# Mutations in an antibody Fv against EsaM

The target is EsaM, from Pseudomonadota: MDLQWQRQTELWLRLMGASPQPSANSLTLNRGRDRVFLEQDQGRARLTLARSLPVPQRQPTLLRLLQLLQPEAGGGIPLRTWLAGDALWISAAAPPDSGAEQWTELARRQRRLLDRVMENPNENGQ

The starting Fv, with VH and VL each numbered sequentially: VH: QVQLVQSGAEVKKPGASVKVSCKAFGYTFTDSTIHWVRQAPGQGLEWVGWIMPSPSFTNYAQKFQGRVTMTRDTSISTAYMELSRLRSDDTAVYYCARELMQGFRLDIWGQGTMVTVSS VL: DIQMTQSPSSVSASVGDRVTIACRASESISDDLNWYQQRPGKAPQLLIYAASNLESGVPSRFSGSGSGTDFTLTINSLQPEDFATYYCQQSKYMHTTFGGGTKLEIK

This is the structural model for those sequences.
Amino acid sequence: MDLQWQRQTELWLRLMGASPQPSANSLTLNRGRDRVFLEQDQGRARLTLARSLPVPQRQPTLLRLLQLLQPEAGGGIPLRTWLAGDALWISAAAPPDSGAEQWTELARRQRRLLDRVMENPNENGQ
Amino acid sequence: QVQLVQSGAEVKKPGASVKVSCKAFGYTFTDSTIHWVRQAPGQGLEWVGWIMPSPSFTNYAQKFQGRVTMTRDTSISTAYMELSRLRSDDTAVYYCARELMQGFRLDIWGQGTMVTVSS
Amino acid sequence: DIQMTQSPSSVSASVGDRVTIACRASESISDDLNWYQQRPGKAPQLLIYAASNLESGVPSRFSGSGSGTDFTLTINSLQPEDFATYYCQQSKYMHTTFGGGTKLEIK
């Protein structure tokens, strides 16, 4: 295992407030109702967030997220989003040469974007 | 209609390995995490770990780190748990169970696989 | 790891009784608590998730309550088929843990 990756993943787990776990190329943790994934993808970190949604909210939330999706929403990083299982998924590769602090901020931005979309639905006020 | 079907009972000697399979039916296998939970005779439930089929992520209980490996074959919708360096206290029924993210609940369980480790 | 303590370890009750089973977490787990029923020789079956939500198909005589560290499973009007062992599970962390179980005997 890459020693830099090991050091950064150990720091990331602490910054996320996670229970200790062995460093690996792929890590996951629960964060409230969200599940957060960190994986090594072609030499870069990839941050993925999944949130369970009730059936009636799944497609409308995906649509609102796609309408708001811009590079700035992930700090200038392209985001991908999809539905699978009972959850909405948001994923992005972190910038090259990034570390635990940038990965934590990307995860935080993904959560805030999803919160924003769910807090302000397309038919706000109904 | 959703079900998990496990491989049959195994009898092993101490020091051997066992690989238990869990085949999913009635849902998209890659959509849900599979947990493995064991139960020794007359005892409670003990979590072994979980695997997400795609992307493949695993998480193991500390007690099993270094002895358990969870894998899957998405082409046949099957998860596997391999436990090595078996001891007599590994004798248990091994269950697989599907997790749904709402509540992180285990809604569908396999029938269980008895693994007996004896001299 | 979060320790999950169930009490009592066993209980005997008559058909029609109201039974309460307790589960305590070693730290706050919000409402991330699930309940399972296991009949002899069978796999566990989900009853309650997120402390108080009844799983589809589970009889309404089952209910769950609590948050934080203290949780209860209640069976109102006990039926003969409720003879089983009941387990709680914390799901706050990926490293999930089960309580030790409560065996319910119908007598």

Every structure and binding effect described here is a computational prediction, not a measurement.

## VH proline 55 to leucine

With VH proline 55 changed to leucine, the complex is predicted to be far looser than with the starting design. Pro55, in CDR-H2, only grazes target Glu39, and the variant yields no reliable bound structure. A larger hydrophobic group may be unwelcome beside a carboxylate. Proline stays.

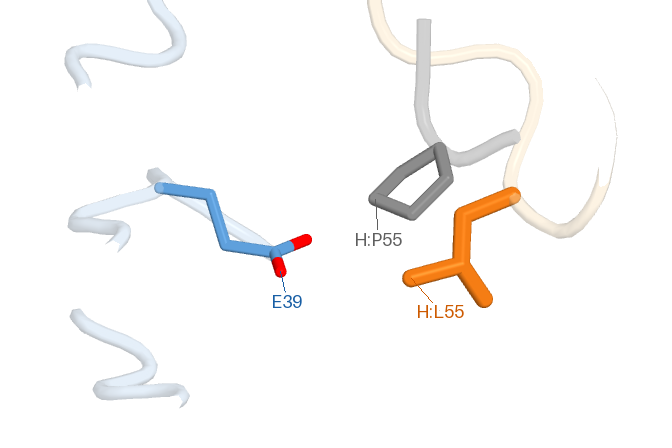
VH proline 55 to leucine near target Glu39, with the old side chain gray, the new one orange and the target blue. Only one of the repeated predictions is pictured each time, with dashes for its possible hydrogen bonds; the text goes by what most predictions agree on, which may be fewer bonds.

## VH methionine 101 to tryptophan

Mutating VH methionine 101 to tryptophan severely impairs predicted binding. Met101, in CDR-H3, lies against target Arg35 and Ala50, and its backbone hydrogen-bonds to target Asp86. The variant cannot be placed with confidence, perhaps because a rigid indole does not fit where a flexible chain does. Methionine is retained.

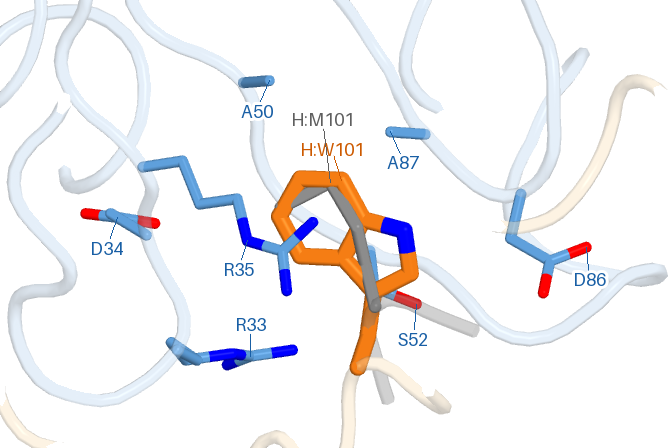
VH methionine 101 to tryptophan, with target Arg35, Ala50, Ser52, Asp86 and Ala87.

## VH serine 32 to tyrosine

The modelled interaction benefits greatly from VH serine 32 to tyrosine. Ser32, in CDR-H1, makes no lasting contact, whereas tyrosine reaches Gly85 in a target loop. Glycine leaves its backbone exposed, which plausibly gives the ring a surface to rest on. This variant becomes the best design so far.

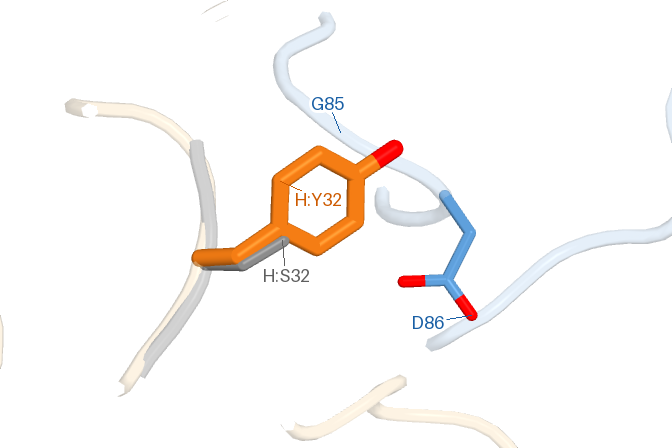
VH serine 32 to tyrosine, with target Gly85 and Asp86.

## VH phenylalanine 57 to isoleucine

The complex bearing VH phenylalanine 57 to isoleucine is expected to be about as tight as that of the best design so far. This CDR-H2 ring covers target strand residues Ser26, Thr28, Phe37 and Glu39. Isoleucine keeps only Ser26 and Phe37, but VH Leu100 gains contact with target Asp86, possibly compensating. Phenylalanine stays.

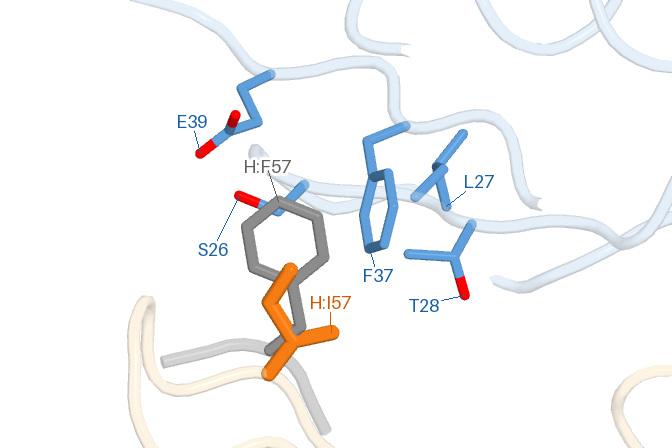
VH phenylalanine 57 to isoleucine, with target Ser26, Thr28, Phe37 and Glu39.

## VH glutamine 102 to asparagine

Predicted binding is impaired by VH glutamine 102 to asparagine. Both versions of this CDR-H3 residue hydrogen-bond to target Asp86 through their backbone, so the contacts do not explain why the shorter amide fares worse. Glutamine is kept.

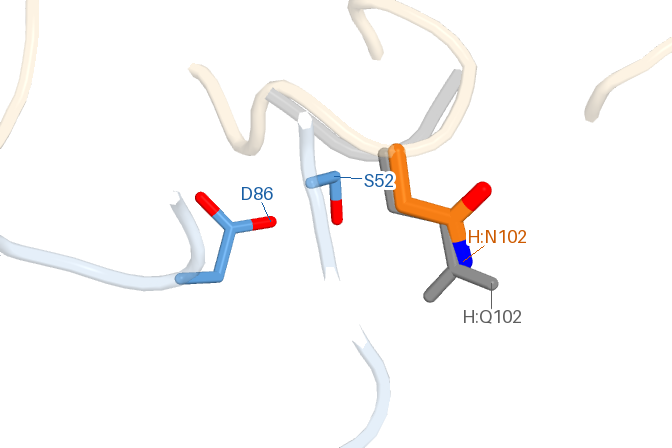
VH glutamine 102 to asparagine, with target Ser52 and Asp86.

## VH tyrosine 32 to arginine

With VH tyrosine 32 changed to arginine, the computed interaction suffers heavily. Tyrosine rests on target Gly85, while the arginine variant has no dependable binding geometry. Length alone seems insufficient, and a flexible, charged chain may be a poor substitute for the ring. Tyr32 remains.

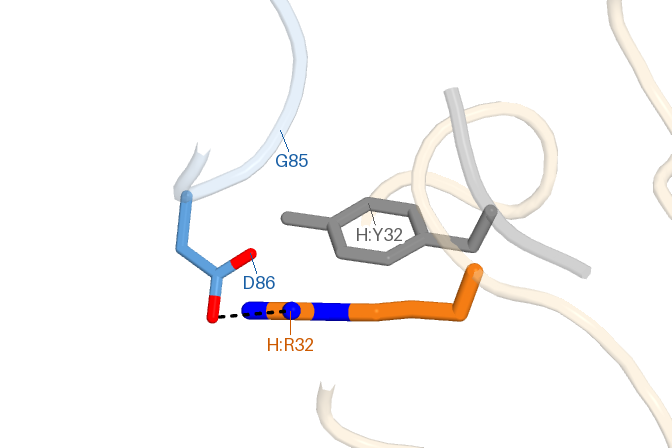
VH tyrosine 32 to arginine, with target Gly85 and Asp86.

## VH phenylalanine 104 to asparagine

Changing VH phenylalanine 104 to asparagine gives a much looser predicted complex. Phe104, in CDR-H3, lies against target Asn30 and Arg35. Asparagine trades this packing for a hydrogen bond to Arg35, which apparently cannot repay the loss of a broad contact surface. The mutation is dropped.

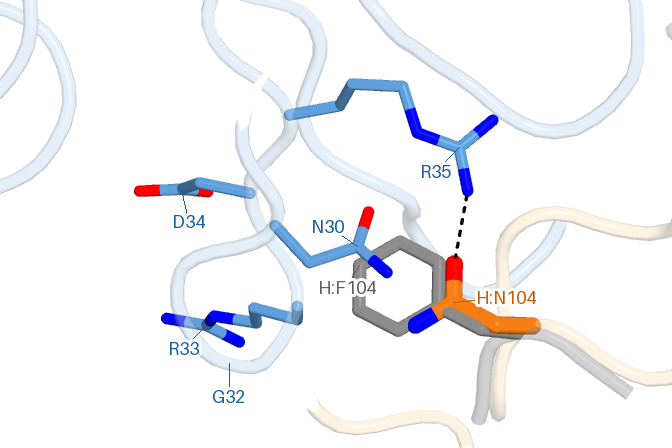
VH phenylalanine 104 to asparagine, with target Asn30, Asp34 and Arg35.

## VH glutamine 102 to threonine

Binding is expected to weaken with VH glutamine 102 to threonine. Threonine keeps the backbone hydrogen bond to target Asp86 and adds one from its side chain, so the contacts do not account for the decline. Both replacements tried are shorter than glutamine, hinting that reach matters. Gln102 stays.

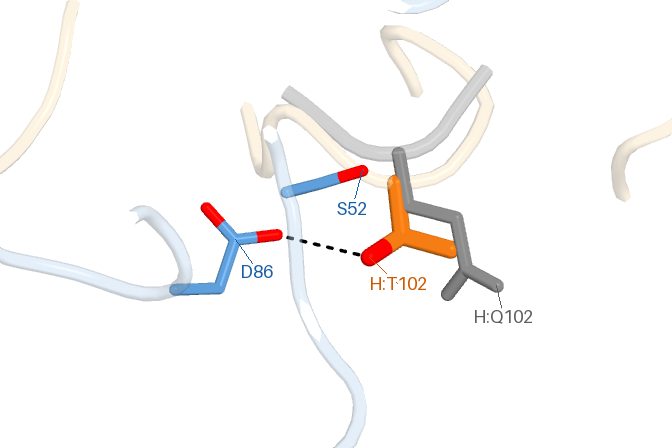
VH glutamine 102 to threonine, with target Ser52 and Asp86.

## VH proline 55 to valine

The predicted interaction suffers greatly from VH proline 55 to valine. Neither residue holds a steady contact in this round, and a new contact between VH Phe104 and target Asp34 offers no explanation. As with leucine, the loop may lose proline's rigidity without gaining a partner. Proline is retained.

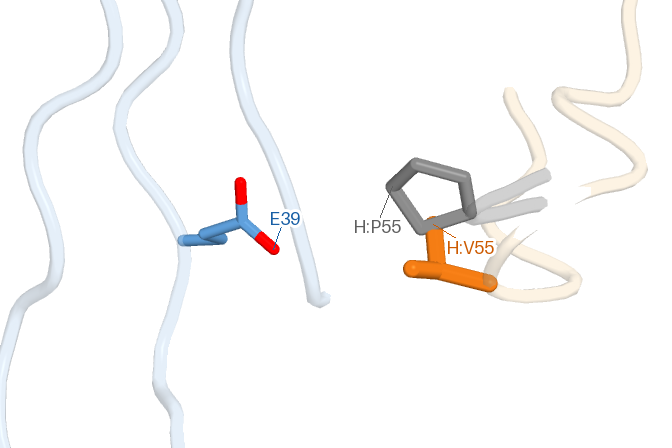
VH proline 55 to valine, with target Glu39.

## VH proline 55 to arginine

With VH proline 55 changed to arginine, the complex is predicted to be tighter than with the best design so far. Where proline has no stable partner, arginine forms a salt bridge with target Glu39. Since leucine and valine both fare poorly, the gain probably comes from charge pairing and not simply from removing proline. Arg55 is carried forward with Tyr32.

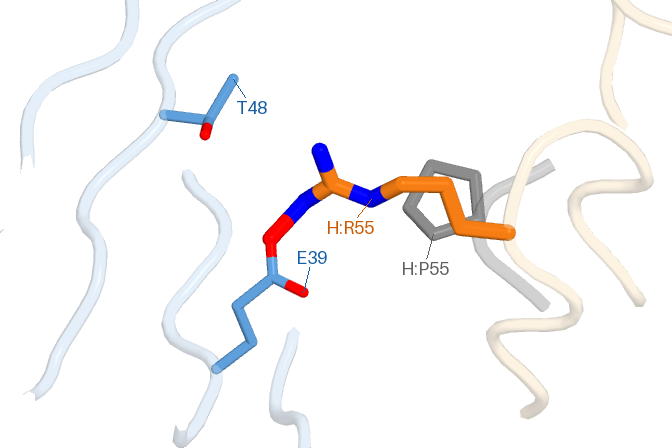
VH proline 55 to arginine, with target Glu39 and Thr48.

## VL methionine 94 to valine

Computed binding improves with VL methionine 94 to valine. Met94, in CDR-L3, touches target Thr28, Leu29 and Asn30, while valine touches only Thr28 and Leu29. The contacts alone do not explain the gain, though a compact, branched side chain may give up less freedom on settling against this strand. Val94 joins the best design so far.

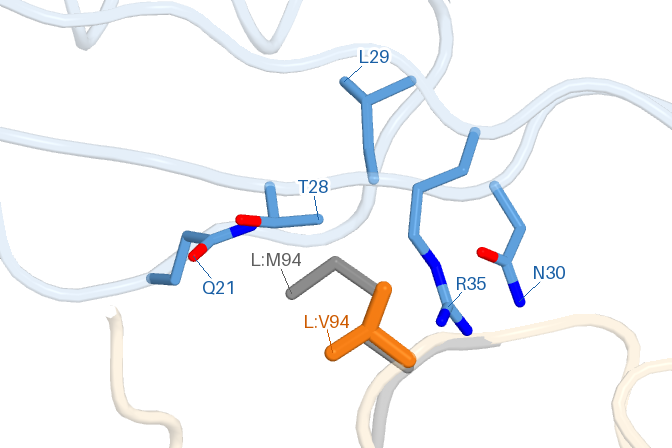
VL methionine 94 to valine, with target Thr28, Leu29 and Asn30.

## VH phenylalanine 104 to arginine

The modelled interaction is essentially unaffected by VH phenylalanine 104 to arginine. Like the ring, arginine packs against target Asn30, and it adds hydrogen bonds to that residue and to the backbone of target Gly32 and Asp34. However, packing against target Arg35 gives way to a close approach of like charges, and VL Ser91 loses its backbone hydrogen bond to target Asn30. Gains and losses appear to cancel, and phenylalanine stays.

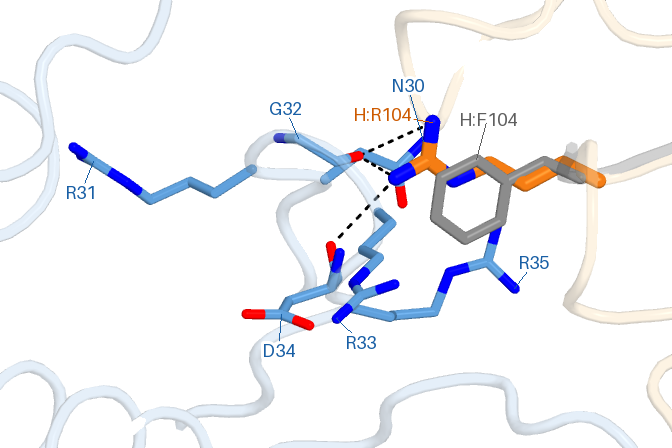
VH phenylalanine 104 to arginine, with target Asn30, Gly32, Asp34 and Arg35.

## VL tyrosine 93 to threonine

The complex bearing VL tyrosine 93 to threonine is predicted to be about as tight as before. Either residue at this CDR-L3 position merely brushes target Asn30, suggesting that the ring contributes little to the interface. The mutation is not adopted.

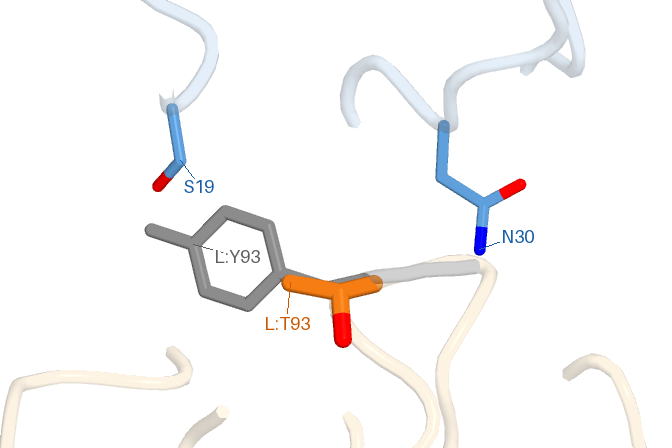
VL tyrosine 93 to threonine, with target Ser19 and Asn30.

## VH methionine 52 to isoleucine

Predicted binding is preserved with VH methionine 52 to isoleucine. Met52, in CDR-H2, meets target Phe37 and Trp89, whereas isoleucine meets only Phe37. Hydrophobic contact with that ring may be most of what the position needs. Methionine is kept.

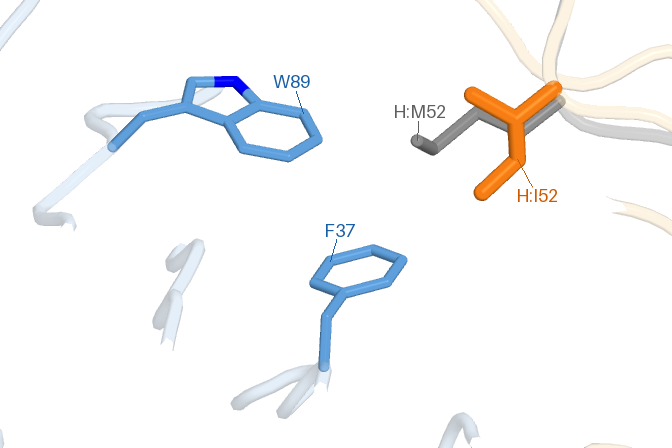
VH methionine 52 to isoleucine, with target Phe37 and Trp89.

## VH glutamate 99 to aspartate

On mutating VH glutamate 99 to aspartate, the computed interaction suffers severely. Glu99, in CDR-H3, forms a salt bridge with target Arg35, and no trustworthy bound model emerges for the variant. Aspartate has the same charge but is a methylene shorter, so it may fail to span the gap. Glutamate remains.

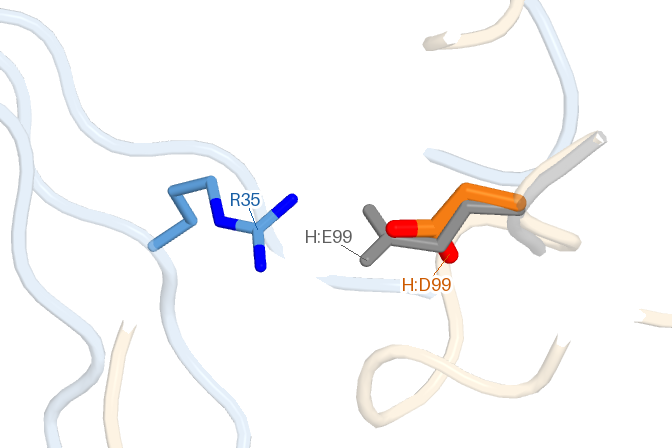
VH glutamate 99 to aspartate, with the variant superimposed on the earlier design's pose beside target Arg35.

## VH methionine 101 to glutamate

With VH methionine 101 changed to glutamate, the complex is expected to be far looser. In the best design so far, methionine nestles among target Arg35, Ala50, Ser52 and Ala87. Glutamate keeps only the Ala87 contact and the backbone hydrogen bond to target Asp86, forming no salt bridge with Arg35. Lost packing and an unpaired charge are the likely costs, and methionine stays.

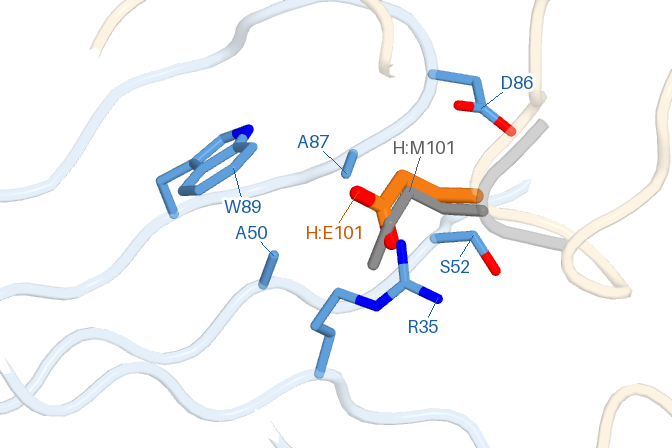
VH methionine 101 to glutamate, with target Arg35, Ala50, Ser52, Asp86 and Ala87.

## VH Tyr32, VH Arg55 and VL Val94 together

The best design overall combines VH serine 32 to tyrosine, VH proline 55 to arginine and VL methionine 94 to valine. It is predicted to bind far better than the starting Fv, and its interface is modelled with confidence.

Its sequence is: VH: QVQLVQSGAEVKKPGASVKVSCKAFGYTFTDYTIHWVRQAPGQGLEWVGWIMPSRSFTNYAQKFQGRVTMTRDTSISTAYMELSRLRSDDTAVYYCARELMQGFRLDIWGQGTMVTVSS VL: DIQMTQSPSSVSASVGDRVTIACRASESISDDLNWYQQRPGKAPQLLIYAASNLESGVPSRFSGSGSGTDFTLTINSLQPEDFATYYCQQSKYVHTTFGGGTKLEIK

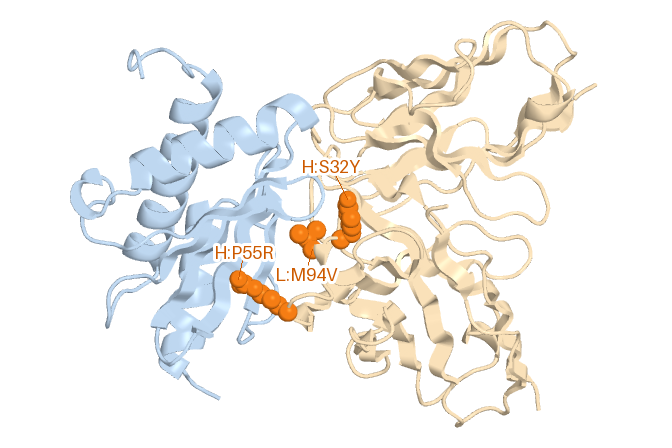
The whole final complex, with EsaM pale blue, the Fv pale orange and the side chains that differ from the start as orange spheres.

Against EsaM, the predictions favor charged side chains long enough to reach their partners: VH Glu99 for target Arg35, and VH Arg55 for target Glu39. They also favor an aromatic ring at VH 32 over target Gly85, a flexible nonpolar methionine at VH 101, glutamine at VH 102, and a compact valine at VL 94 against target Thr28 and Leu29. VH 104 appears to need a large side chain against target Asn30, with phenylalanine and arginine serving about equally.

VH 52 and VH 57, both on target Phe37, each tolerate isoleucine, and VL 93 tolerates threonine. Other contacts are untested by mutation: VH Asp31 with target Ala84 and Gly85, VH Trp50 with target Thr28, and the backbones of VL Ser91 and Lys92 with target Asn30.

In VH, the predictions argue against leucine or valine at 55, arginine at 32, tryptophan or glutamate at 101, and shorter side chains at 99, 102 or 104, even when the replacement keeps a charge or adds a hydrogen bond.